# Reading the changes in a nanobody against FlgN

Target, FlgN protein: MKEQLKDVMVKEYRALKELLESLDRQHELYLKNDIFQLEDIVKTIESNNRVIAELEVERRKITGANSMNEIVRAFEDEELENNYRNIKRLLQEIKVQKESNELLFRQGLVFTNRILNIFSPNKNLKTYNSLGRIGK

Starting nanobody, with each chain numbered sequentially: QVQLVESGGGLVQPGGSLRLSCAASRSFRIILYKGWYRQAPGKERESVASHFKDGSKFYADSVKGRFTISRDNAKNTVYLQMNSLKPEDTAVYYCTTGEGIFEDLSWGQGTQVTVSS

Folding the sequences together gives this model.
Amino acid sequence: MKEQLKDVMVKEYRALKELLESLDRQHELYLKNDIFQLEDIVKTIESNNRVIAELEVERRKITGANSMNEIVRAFEDEELENNYRNIKRLLQEIKVQKESNELLFRQGLVFTNRILNIFSPNKNLKTYNSLGRIGK
Amino acid sequence: QVQLVESGGGLVQPGGSLRLSCAASRSFRIILYKGWYRQAPGKERESVASHFKDGSKFYADSVKGRFTISRDNAKNTVYLQMNSLKPEDTAVYYCTTGEGIFEDLSWGQGTQVTVSS
Repeated sequence: MKEQLKDVMVKEYRALKELLESLDRQHELYLKNDIFQLEDIVKTIESNNRVIAELEVERRKITGANSMNEIVRAFEDEELENNYRNIKRLLQEIKVQKESNELLFRQGLVFTNRILNIFSPNKNLKTYNSLGRIGK
Repeated sequence: QVQLVESGGGLVQPGGSLRLSCAASRSFRIILYKGWYRQAPGKERESVASHFKDGSKFYADSVKGRFTISRDNAKNTVYLQMNSLKPEDTAVYYCTTGEGIFEDLSWGQGTQVTVSS
């Protein structure tokens, strides 16, 4: 049981890291307004979530109805405690990145409108880009 | 704290059907995991069906093709449709929810399902 739990936690940690990497990439793509790659990264994130759900089901087959806090306390195993702590930290990072991406999505609509205004013949207003240059 | 109330249990003949319902006191829109566990006499609780926020669904091998989990977010209710019931499906069925990965589950009080002729 303990070794099976450690194995699934390592796999779940890796899957969560892949999700975070996908969310980081999504953030970059929102900043670039790269519509084509945004469609691709959504599919990758959906796949990341399915893998995580599969692993969570597998983890629950190992732990049964017991809570992770009870199991970590009962085993008194430093590696298991470290794995659990690292997963909790990673979950918090994922939460923060998801919230940031949602904000950028809403701002992306505003940014797109400002870009269209820059290319309008009736408007020539300064904007800031990531390079700190005026684009006209 | 989420409050969970199960209903729909009862006595049914082998081959029969039942639909379990579980109403939650908090919005399912913020709940990551919803599911059903069961506990037969003298056995440990086991996961029967799971429904994740992203739409993924999972079933125990012993119930695949016979049981279907679904949800109604407007009613904050999760369902378990149980078809082709067998005597070995006799158990107390518990509704469960979790707000996050590796989080402790909230549990309902359970509803008895008995499959007997």

All structures and binding outcomes here are a computer's predictions, not measurements.

## I101P and F102Y

Is this binder improved by I101P and F102Y? It appears so; predicted binding strengthens. In the binder's CDR3 loop, F102 sits in a pocket formed by target M9, E12, R59, M68, Y84 and I87. Tyrosine keeps those contacts and a backbone hydrogen bond to target E56, and adds a hydrogen bond to E12. That bond plausibly helps, though proline may also stiffen the loop while giving up target I52. This mutant becomes the baseline.

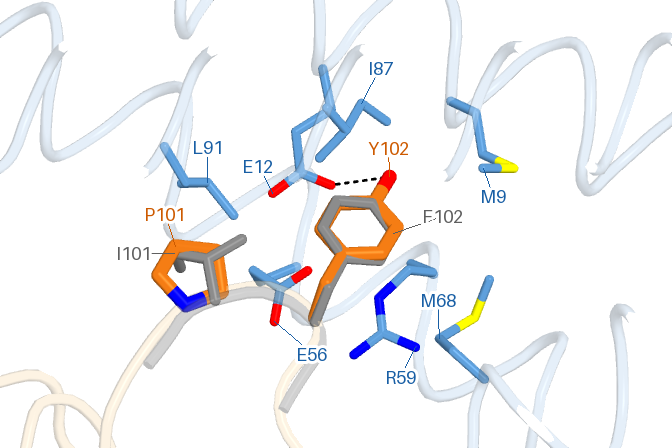
F102Y and I101P near target E12, E56 and L91, with old side chains gray, new ones orange and target residues blue. Each close-up shows one of several predicted models, with close polar atoms joined by dashes; some don't hold up in repeat predictions, and the text doesn't count them.

## S56T and F58N

Are S56T and F58N likely to make the binder stickier? No, it is predicted to be less sticky. In CDR2, F58 lies against target A53, E54 and V57, whereas asparagine only grazes K61. Threonine loses a faint contact with target R50, and binder F52 leaves target A53 and E56. New contacts from binder L32 and Y37 apparently fail to compensate, and the baseline stays.

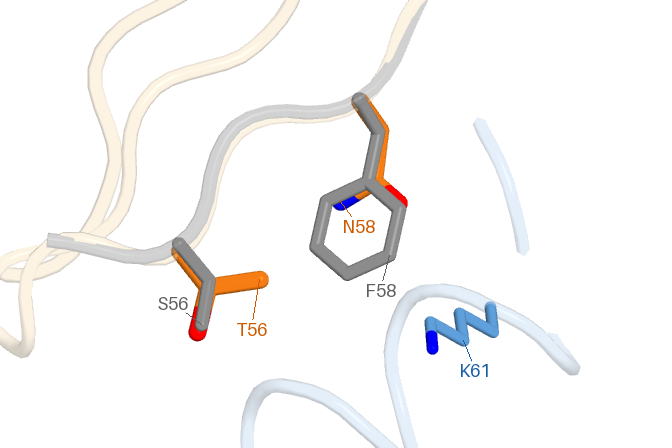
F58N and S56T beside target K61, with the old binder laid onto the new pose.

## F58S and Y102R

Is the F58S, Y102R mutant an improvement or a regression over the baseline? A large predicted regression, so neither change is kept. The mutant cannot be placed reliably, leaving its contacts unknown. Removing aromatic rings from both the target's V57 patch and its pocket is a plausible cause.

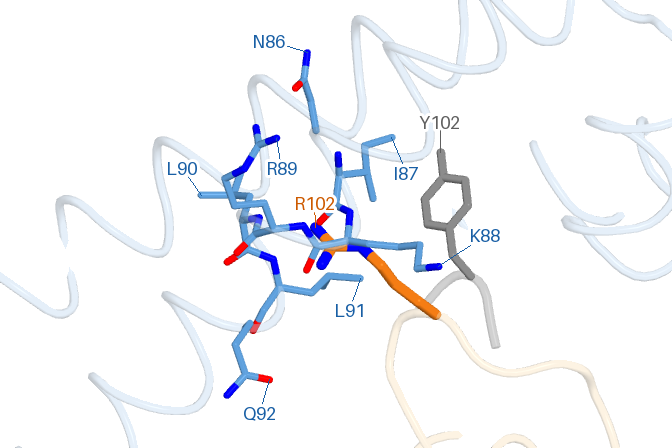
Y102R with target I87, L90 and L91, the mutant laid onto the earlier design's pose.

## S50L and P101F

Do S50L and P101F improve this binder? It appears not; computed binding worsens sharply, and both are dropped. Binder S50 has no stable target contact, while P101 rests against target E56 and L91. The bulkier replacements might crowd their surroundings, but there is no dependable structure to confirm it.

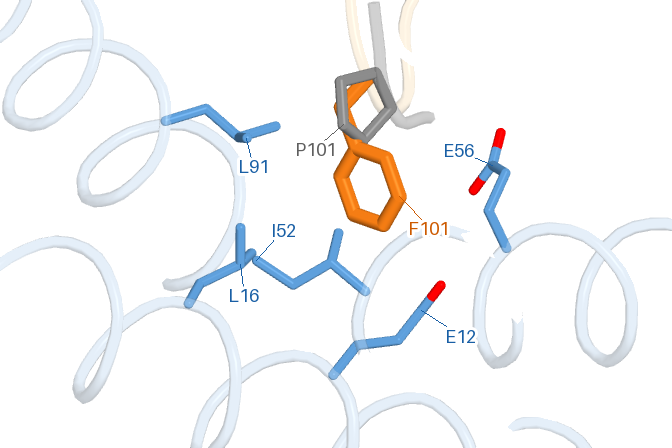
P101F among target I52, E56 and L91.

## Y102V and E103L

Should Y102V and E103L make the binder stickier? No, it is expected to be far less sticky, so the baseline holds. Binder E103 has no lasting target partner to lose. Valine lacks tyrosine's reach and hydroxyl and may underfill the pocket, although the mutant's placement is uncertain.

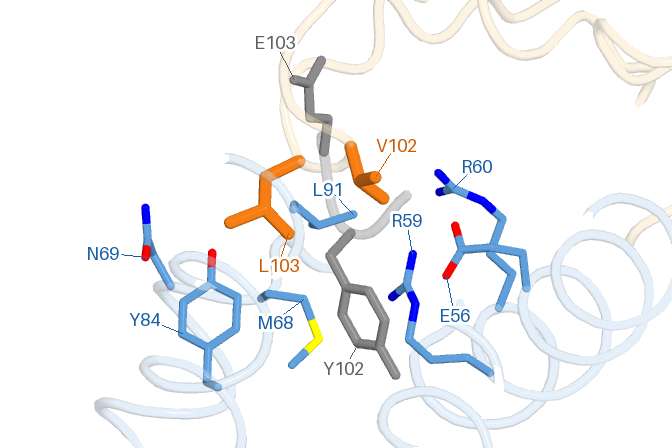
Y102V and E103L with target E56, R59 and Y84, the mutant laid onto the earlier design's pose.

## S50N and F58L

Does S50N with F58L bring an improvement or a regression? A steep regression in modelled binding, and the pair is discarded. Leucine remains hydrophobic but lacks the flat ring that covers target A53, E54 and V57. Asparagine could instead disturb the binder itself; no trustworthy pose emerges to separate these ideas.

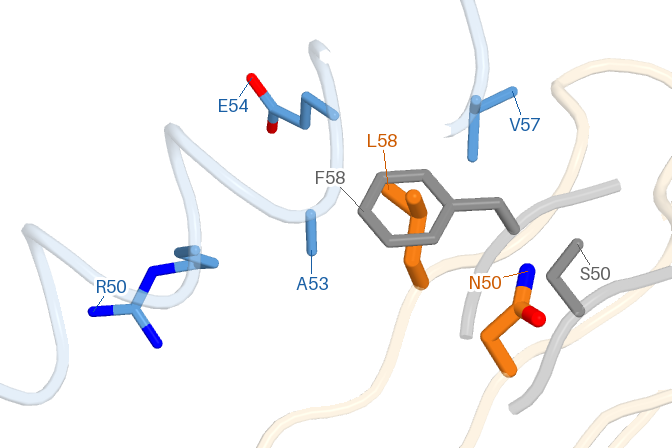
F58L and S50N with target A53, E54 and V57.

## S50G and Y102H

Is the binder improved by S50G and Y102H? Apparently not; predicted binding falls greatly, and the baseline stands. Histidine is aromatic but shorter than tyrosine and may not span the pocket to target E12, while glycine may loosen CDR2. Both explanations are tentative because the complex is poorly defined.

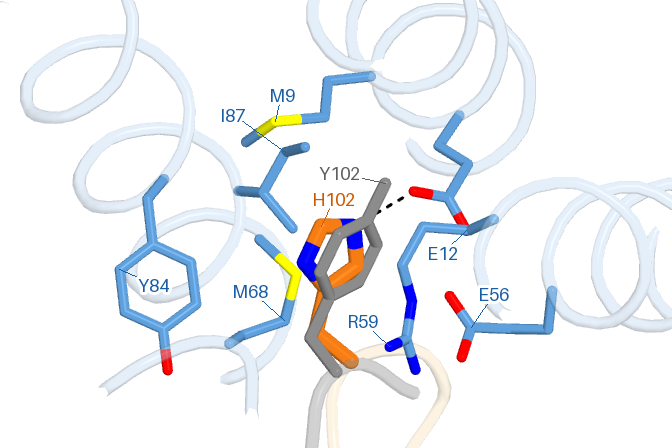
Y102H amid target M9, E12 and Y84.

## G100D and Y102Q

Are G100D and Y102Q likely to add stickiness? No, the prediction is much weaker binding, and neither carries forward. The new contacts are uncertain. Glutamine can hydrogen-bond but offers the pocket no ring, and aspartate may restrict CDR3 where glycine has no consistent target contact.

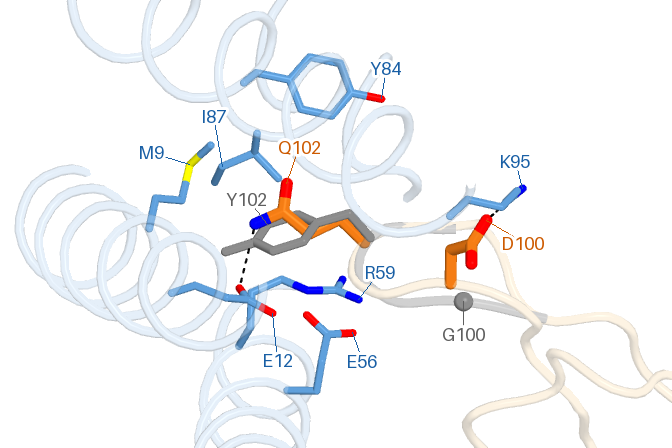
Y102Q and G100D with target E12, E56 and K95.

## F58I and Y102S

Is the F58I, Y102S mutant a step forward or back? A long step back in computed binding, so it is set aside. Serine keeps the hydrogen bonds to target E12 and E56 but otherwise retains only I87, suggesting that these bonds cannot replace a filled pocket. However, binder I58 also holds only target V57, and the pose shifts, bringing binder P101 against target E12, L16 and I52.

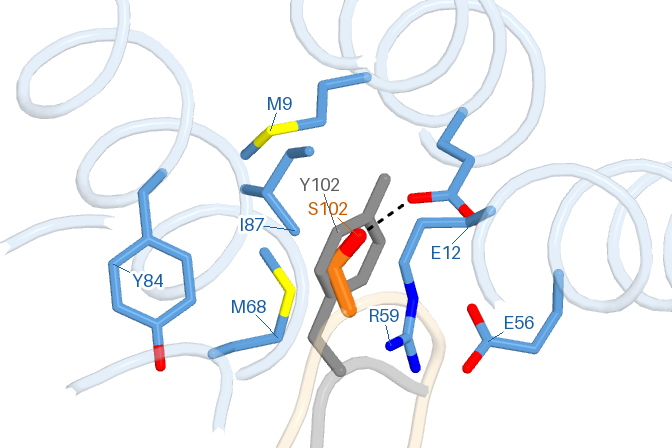
Y102S with target E12, E56 and I87.

## S50N and L105F

Is this binder improved by S50N and L105F? It appears not; modelled binding is far worse, and the baseline remains. Binder L105 only brushes target R60, and binder S50 has no regular partner. With no reliable placement for the mutant, contacts do not explain the loss.

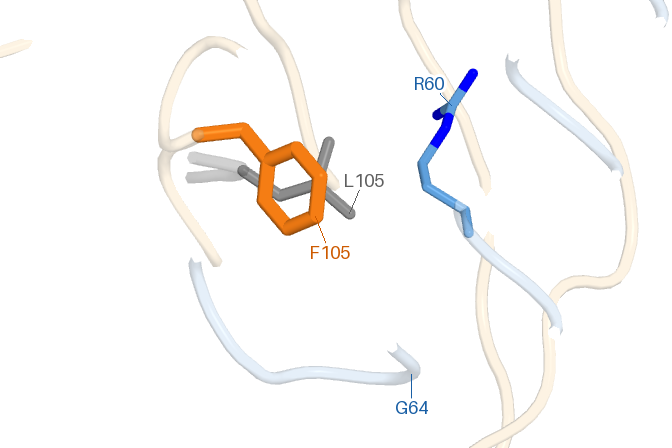
L105F near target R60 and G64.

## I30S and D54H

Are I30S and D54H likely to make the binder stickier? Yes, it is predicted to be stickier, and this becomes the baseline. Binder position 30, in CDR1, makes no steady contact either way, and H54 meets target N49 as aspartate does. The contacts leave the gain unexplained, though removing a negative charge may help.

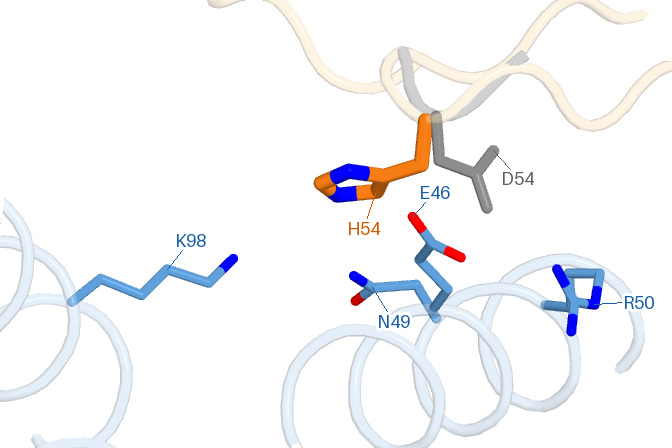
D54H with target E46, N49 and R50.

## H54G and S56V

Is H54G with S56V an improvement or a regression? A predicted regression, so the baseline is unchanged. Valine turns light contacts with target R50 and A53 into firmer ones, but glycine loses target N49. That loss, or added loop flexibility, probably outweighs the closer fit.

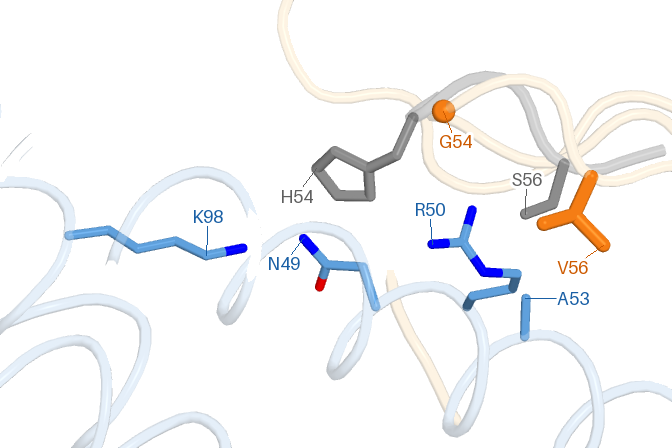
S56V and H54G beside target N49, R50 and A53.

## L32Y and S56V

Do L32Y and S56V improve the binder? It appears so; computed binding rises, and both join the baseline. With binder H54 retained, valine settles against target R50, A53 and E54, offering more nonpolar surface than serine. Binder Y32 skims target I52, A53 and E56, where leucine has no stable contact.

Meanwhile, binder F58 trades target A53 and E54 for K61, and binder Y37 and P101 gain target A65 and I52, respectively. Broader packing may explain the gain, but neither change is tested alone.

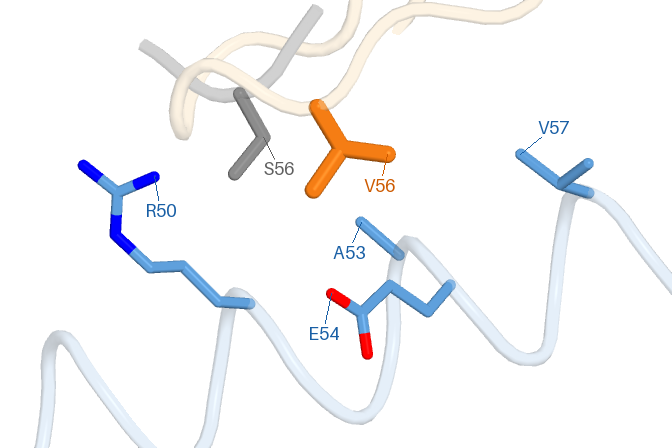
S56V with target R50, A53 and E54.

## Y33I and P101L

Should Y33I and P101L make the binder stickier? No, it is expected to be less sticky, and both are dropped. Isoleucine still meets target R60, and leucine keeps proline's target partners I52, E56 and L91. Elsewhere, contacts are both gained and lost, with binder Y102 leaving target L91. Losing proline's rigidity or tyrosine's breadth may matter, but the contacts are inconclusive.

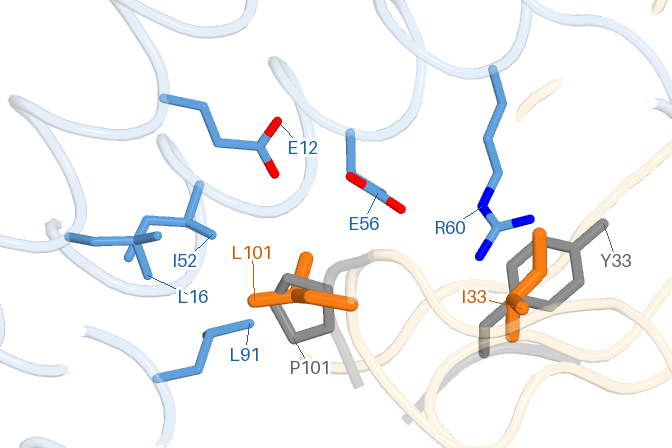
P101L and Y33I with target I52, R60 and L91.

## F52T and F58N

Is the F52T, F58N mutant an improvement or a regression? Neither; it is predicted to perform on par, so the baseline stays. Threonine keeps target A53 but loses E56 and V57. Asparagine retains target V57 and hydrogen-bonds to K61, while binder Y37 bonds to the backbone of target G64. These polar contacts may offset lost packing, suggesting that F58N's effect depends on its neighbors.

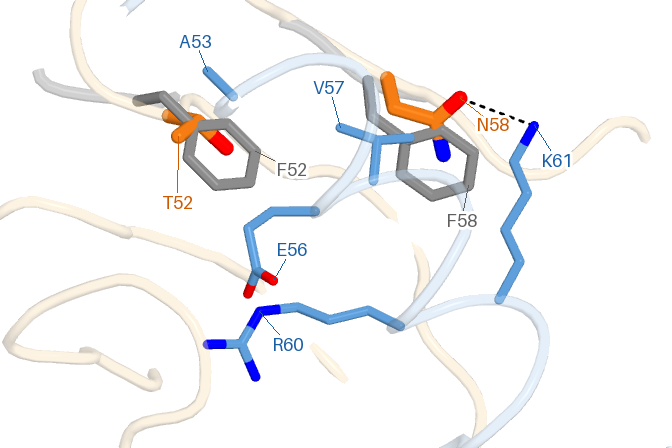
F52T and F58N with target A53, V57 and K61.

## F52V and Y102E

Is this binder improved by F52V and Y102E? It appears not; predicted binding worsens greatly, and neither is kept. Glutamate forms a salt bridge with target R59 but loses M9, M68 and Y84 and sits near the negative E12 and E56. Repulsion and poorer filling probably both hurt, while valine keeps only target A53.

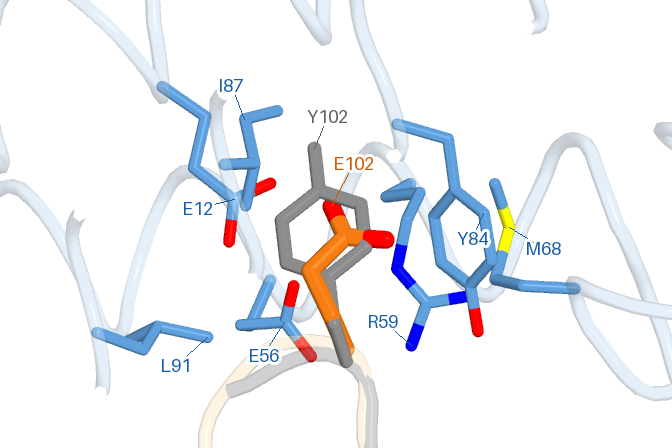
Y102E among target E12, E56 and R59.

## The resulting nanobody

The best design carries I30S, L32Y, D54H, S56V, I101P and F102Y, and is predicted to bind far better than the start.

Final sequence: QVQLVESGGGLVQPGGSLRLSCAASRSFRSIYYKGWYRQAPGKERESVASHFKHGVKFYADSVKGRFTISRDNAKNTVYLQMNSLKPEDTAVYYCTTGEGPYEDLSWGQGTQVTVSS

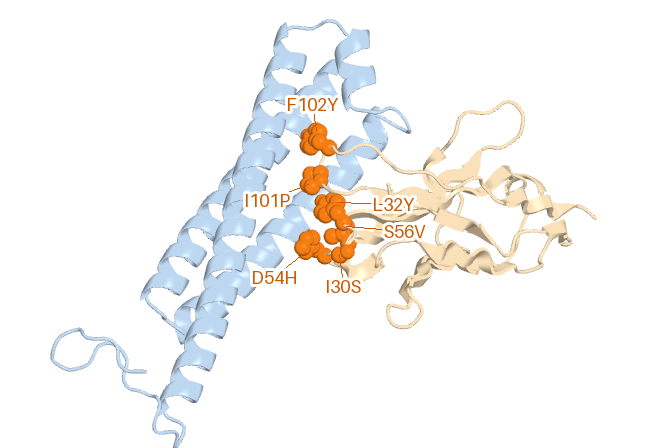
The whole final complex, with the target pale blue, the binder pale orange and side chains that differ from the start as orange spheres.

## What FlgN wants from a binder

The predictions favor tyrosine at binder position 102, filling the pocket around target M9, M68, Y84 and I87 while hydrogen-bonding to E12, with proline beside it at binder position 101. Every mutant replacing this tyrosine, whether with a smaller or a charged side chain, fares far worse, though each carries another change.

In CDR2, they favor histidine at 54 against target N49, a small hydrophobic valine at 56, and phenylalanines at 52 and 58 around target V57, although threonine and asparagine together do about as well there. Binder Y33 covers target R60, and framework residues Y37 and W107 meet target A65.

The predictions discourage a negative charge near target E12 and E56. More tentatively, since the changes come in pairs, they also discourage glycine at binder position 54, bulky replacements for P101 and substitutions at S50.